Researcher: The target is a glutathione peroxidase from Pseudomonadota: MNAWIPAALALLLAAPATRAEAPLLEHDYRRLASEEVVNLAETYGGDVLLIVNTASKCGFTPQYEGLEALHAAYAAQGFAVLGFPSNDFRGQEPGSEEEIRDFCTLTYGVQFPMFEKVVVTGEAATPLYRELSAAAGEAPGWNFHKYLVGRDGRLIASFGSRTKPDDAELVAAIEAALAAPRPPR

The starting design is a 65-residue minibinder: MTEAERLLRAAEDRLRAMMETVEALVKRIKASGSGREKDRLRDAIRRVMEAMEPTDDFIYDAELQ

Computed backbone of the complex, before any changes:
Amino acid sequence: MNAWIPAALALLLAAPATRAEAPLLEHDYRRLASEEVVNLAETYGGDVLLIVNTASKCGFTPQYEGLEALHAAYAAQGFAVLGFPSNDFRGQEPGSEEEIRDFCTLTYGVQFPMFEKVVVTGEAATPLYRELSAAAGEAPGWNFHKYLVGRDGRLIASFGSRTKPDDAELVAAIEAALAAPRPPR
Amino acid sequence: MTEAERLLRAAEDRLRAMMETVEALVKRIKASGSGREKDRLRDAIRRVMEAMEPTDDFIYDAELQ
């Protein structure tokens, strides 16, 4: 057993559930620089998800490269990174959606799903982040906070901004989550 | 303004200036027709981001206070 179990990496016990019993993902978000609206439960239900709040003007933006690598490495097993830009931390995402898209794609080659800019902390937090924060017992403390959501649409773990995408504990948690069978459609 | 507040503001100003440089480099990537030039510009951005990391870590540590 990892000595971190009483710390922020404690795995939450989630009962097996159908997609219809996973309200965490039952929210609509618009894709970055697009008119397409996505219901997360319909599109990503049954997948393991790493949900990350991002910012272009942050010293942690090199993590985009590692996040893309995780997305590419595990996509065939039902994994996705979902990126949500946010200006909450020191105004580090002030730009338009087009500027955000240009930064992440042209600089780091990001292909994983990115969405509209959202508020991730406080009373104005978007419903997804309000629910993630409540389930984890912590809101994002900075840009590139990561929430791991299992195939049943329930929170597995919360990782701080300094946890890099190649972190052994993070990768082990993703692989453990992927070992669960996909729920029936 | 306390010394801590002054240091935090200086760190924020330094970060902002470096990000203006990054913005200019991204615009150059977008305008470039050369893959080799794009790769050089990406490397330059990566170097600026690496130089920013200690400043951003300082600001993040201040937020955790």

Where does it sit?

Modeller: Its two helices cover target loop residues, including K57, G59, R90, Q92, W142 and R162, and helical patches around P62 and F103. All structures and binding changes here are computed predictions, not laboratory measurements.

Researcher: Binder R46 forms a salt bridge with target E65, while D56 touches target C58 and hydrogen-bonds to Q92, W142 and the G59 backbone. Would R to N at position 46 and D to M at 56 make the binder better?

Modeller: Probably not; it looks worse. No reliable pose emerges. Asparagine lacks the charge and methionine cannot reproduce those hydrogen bonds, so either could be responsible.

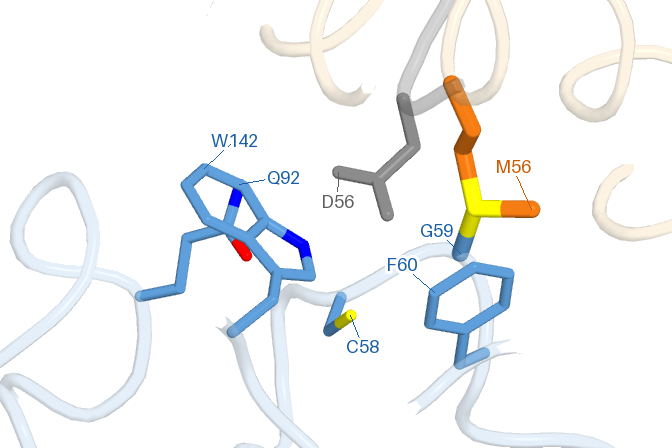
D to M at 56, with the old side chain gray, the new orange, and target G59, Q92 and W142 blue. Only one of the repeated predictions is pictured each time, with dashes for its possible hydrogen bonds; the text goes by what most predictions agree on, which may be fewer bonds.

Researcher: Binder E63 pairs with target R90 and touches W142. Is E to D at 63, with D to L at the hydrogen-bonding position 56, likely to strengthen binding?

Modeller: No, it probably weakens it. The placement is uncertain, but leucine's side chain cannot hydrogen-bond, and the shorter acid might miss R90.

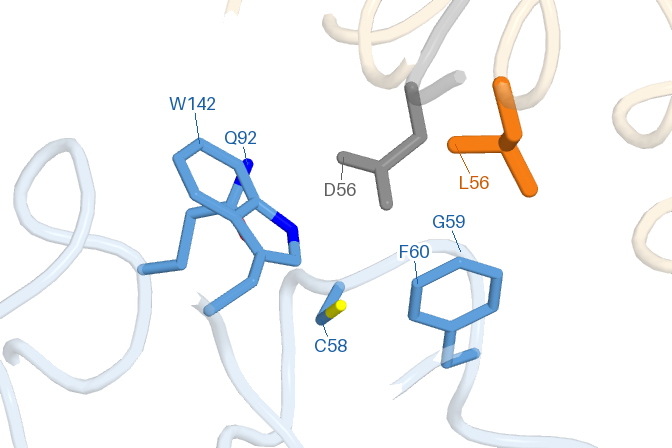
D to L at 56, beside target G59, Q92 and W142.

Researcher: Binder I45 touches target T107, and D57 pairs with target R162. Does a mutant with I to H at 45, D to M at 56 and D to E at 57 gain affinity?

Modeller: No, predicted affinity falls, and the contacts are unresolved. Losing D56 is common to all three mutants, making it the suspect.

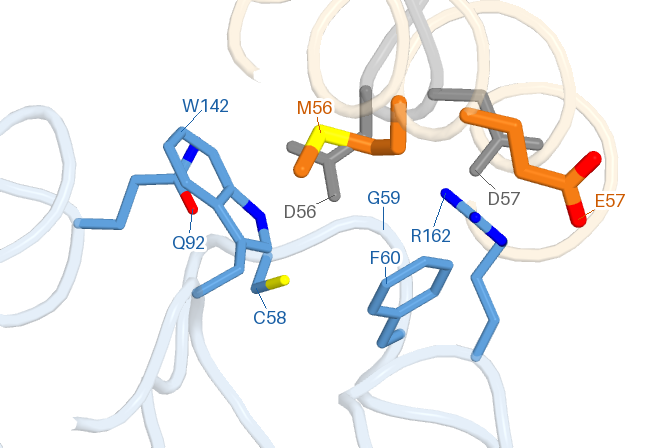
D to M at 56 and D to E at 57, near target Q92, W142 and R162.

Researcher: Take R to K at 46 and E to F at 63, the partners of target E65 and R90. Is this mutant predicted to bind more strongly?

Modeller: Yes, it appears to, and it becomes the parent sequence. K46 keeps the salt bridge and adds target Y108, while F63 lies against target F89, R90 and W142. Extra packing from either replacement may explain the gain.

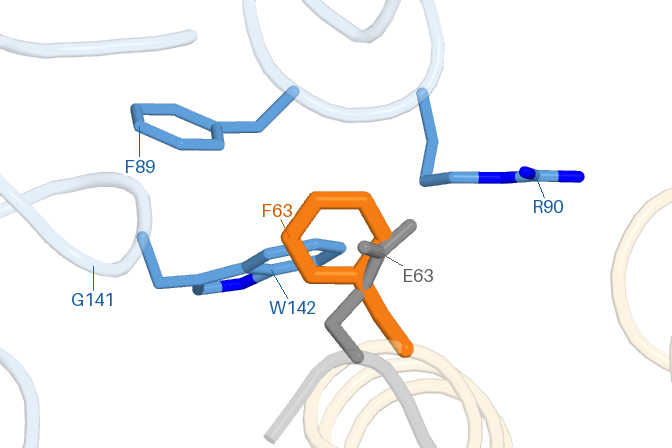
E to F at 63, beside target F89, R90 and W142.

Researcher: Consider I to L at 45, D to L at 56 and D to Q at 57, where the old residues meet target T107, G59 and R162 respectively. Does this bind less well than the parent sequence?

Modeller: Yes, far less well in the prediction, with no dependable pose. Removing both acids plausibly costs hydrogen bonds and a salt bridge.

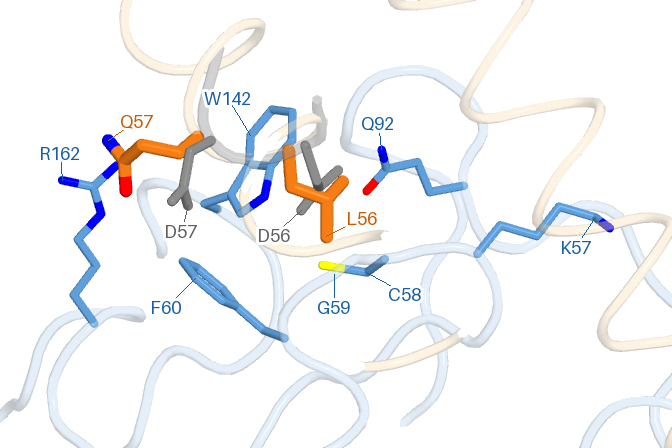
D to L at 56 and D to Q at 57, overlaid on the parent's pose near target G59, Q92 and R162.

Researcher: Binder I45 meets target T107, and K46 meets target E65 and Y108. Do I to Q at 45 and K to T at 46 help or hurt?

Modeller: They are predicted to hurt badly. The geometry is unclear, though glutamine is less hydrophobic and threonine cannot form the salt bridge.

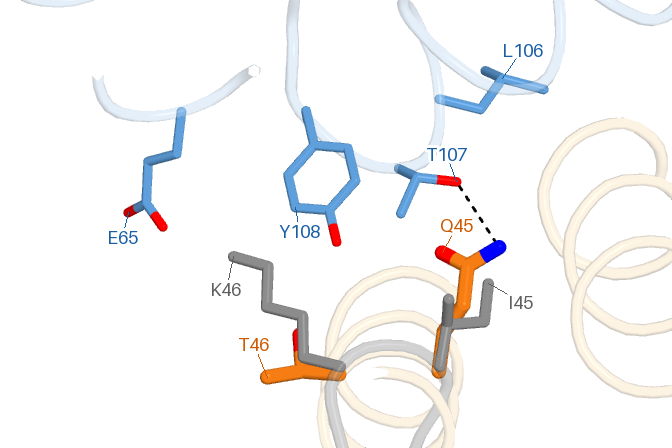
I to Q at 45 and K to T at 46, near target E65, T107 and Y108.

Researcher: Binder V26 touches target D102, and Y60 touches target F60, W142 and R162. Would V to F at 26 and Y to M at 60 improve the binder?

Modeller: Probably, yes, by a lot; this becomes the parent sequence. F26 spans target D102, F103 and L106, while M60 keeps tyrosine's partners. Binder I45, E50 and M52 gain contacts as I29 and K30 lose theirs. The helices may sit better, but neither replacement is tested alone.

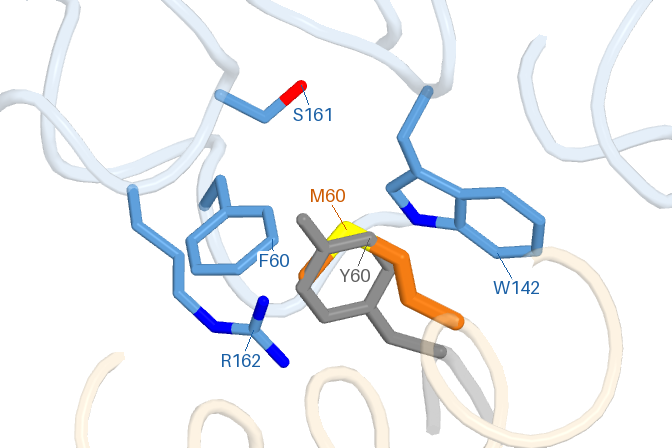
Y to M at 60, beside target F60, W142 and R162.

Researcher: Binder D56 hydrogen-bonds to target Q92 and W142, and M60 also touches W142. Are D to A at 56 and M to F at 60 likely to strengthen binding?

Modeller: No, they probably weaken it greatly. Phenylalanine keeps methionine's partners, but A56 only touches target G59, which points to the missing hydrogen bonds.

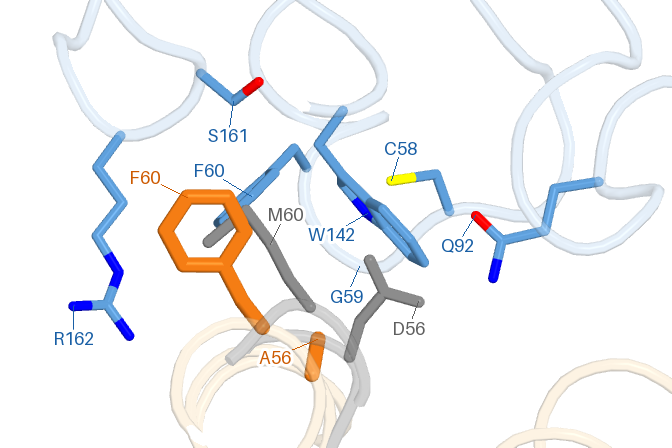
D to A at 56 and M to F at 60, near target G59, Q92 and W142.

Researcher: Binder R42 hydrogen-bonds to target L106's backbone, I45 touches target F103 and T107, and M49 touches target T61 and P62. Do R to S at 42, I to N at 45 and M to D at 49 raise affinity?

Modeller: No, computed affinity drops sharply, without a trustworthy pose. Lost packing and a partly buried charge at 49 are possible causes.

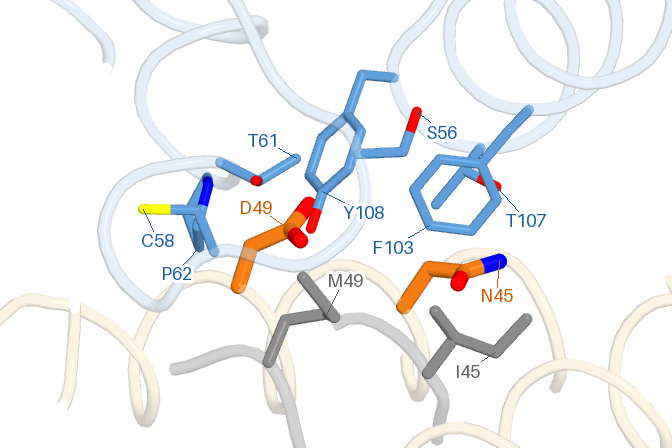
I to N at 45 and M to D at 49, overlaid on the parent's pose near target T61, P62 and F103.

Researcher: Binder E12 pairs with target R90, while E50 and L64 touch target P62 and G141 respectively. With E to V at 12, E to R at 50 and L to M at 64, is stronger binding predicted?

Modeller: No, it appears weaker. M64 still meets G141, but V12 and R50 only graze their partners. The lost salt bridge may contribute.

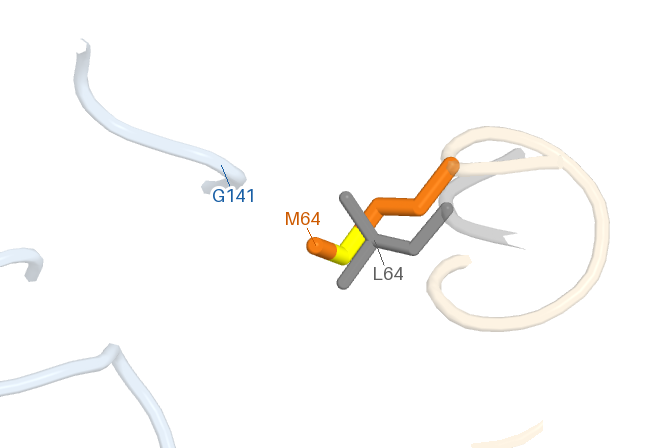
L to M at 64, beside target G141.

Researcher: Binder I29 has no stable contact, M49 touches target T61 and P62, and F63 touches target R90 and W142. Does a mutant with I to F at 29, M to N at 49 and F to E at 63 bind less well?

Modeller: No, it is predicted to bind better, and becomes the parent sequence. F29 reaches target L106, and E63 regains its salt bridge. N49 retains methionine's contacts and hydrogen-bonds to target Y108 and the S56 and C58 backbones. A neutral amide seems suited to those polar groups, though the credit cannot be divided.

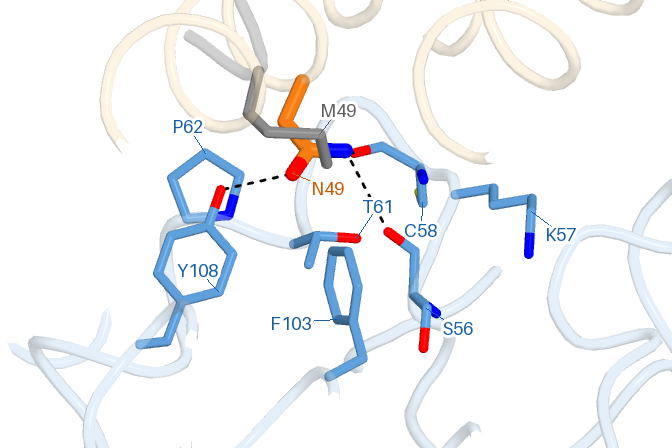
M to N at 49, among target S56, C58, T61 and Y108.

Researcher: Binder E53 touches target G59 and F60, D56 hydrogen-bonds to target G59, Q92 and W142, and I59 touches target R90 and W142. Do E to P at 53, D to M at 56 and I to Y at 59 help or hurt?

Modeller: They probably hurt. P53 brushes G59, M56 rests on R90, and Y59 finds no lasting partner. Besides the lost hydrogen bonds, proline may distort the helix.

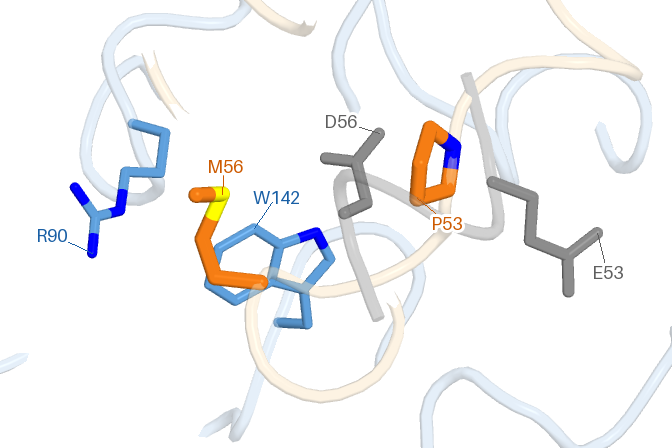
D to M at 56 and E to P at 53, with the old binder overlaid on the new pose near target R90 and W142.

Researcher: Binder M19 touches target K57 and Q92, and N49 makes the hydrogen bonds you described. Would M to W at 19 and N to W at 49 make the binder better?

Modeller: Probably not; it looks much worse. W19 adds a hydrogen bond to target K57's backbone, while W49 keeps the one to target S56 but loses those to C58 and Y108. Crowding is possible, but the contacts don't fully explain such a drop.

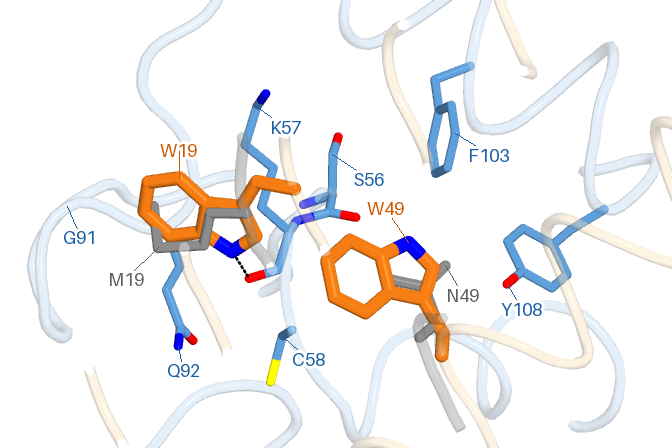
M to W at 19 and N to W at 49, near target S56, K57 and Q92.

Researcher: Binder F26 touches target D102 and F103, and E53 touches target G59 and F60. Are F to N at 26 and E to M at 53 likely to strengthen binding?

Modeller: No, they are probably neutral, so the parent sequence stays. M53 keeps both partners, while N26 only skims target F103 and T107. The ring may be dispensable here, or methionine may compensate.

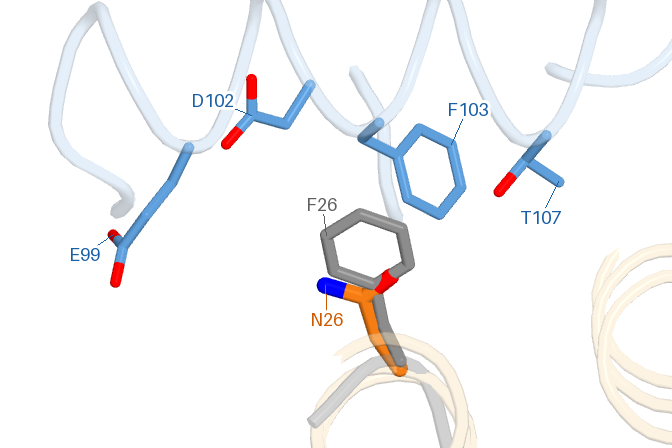
F to N at 26, near target D102, F103 and T107.

Researcher: Binder L15, F29 and E50 touch target R90, L106 and P62 respectively. Do L to P at 15, F to L at 29 and E to S at 50 raise affinity?

Modeller: No, predicted affinity falls steeply. All three make faint contact at most, and binder E12 loses its salt bridge to R90. Proline may disrupt the first helix.

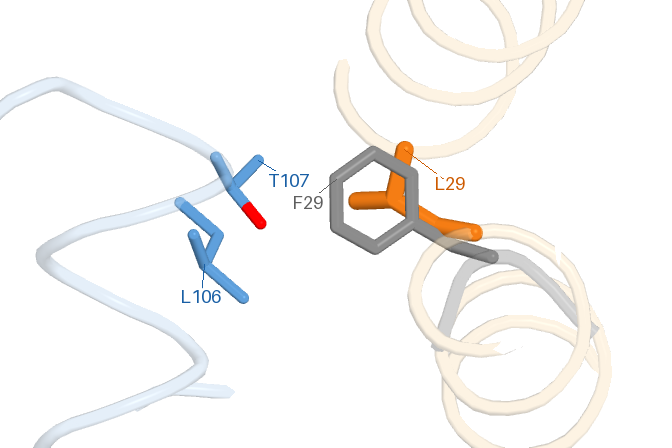
F to L at 29, near target L106 and T107.

Researcher: Which design ranks highest?

Modeller: The one carrying F26, F29, K46, N49 and M60, predicted to bind far better than the start: MTEAERLLRAAEDRLRAMMETVEALFKRFKASGSGREKDRLRDAIKRVNEAMEPTDDFIMDAELQ

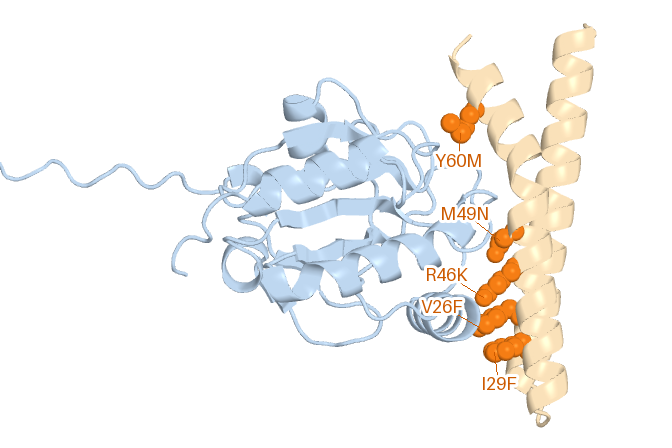
The final complex, with the target pale blue, the binder pale orange, and side chains differing from the start as orange spheres.

Researcher: What does this target want from a binder?

Modeller: The predictions favor small hydrogen-bonding side chains at the center: aspartate at 56 for target G59, Q92 and W142, and asparagine at 49 for target S56, C58 and Y108. Around them, they favor acids at 12 and 57 for target R90 and R162, a positive charge at 46 for target E65, and hydrophobic packing at 29, 45 and 60. Positions 26 and 63 seem more tolerant.

Because replacements come in groups, these preferences are inferences. The predictions argue against nonpolar residues at 56, polar ones at 45, tryptophan or aspartate at 49, and new prolines in the helices.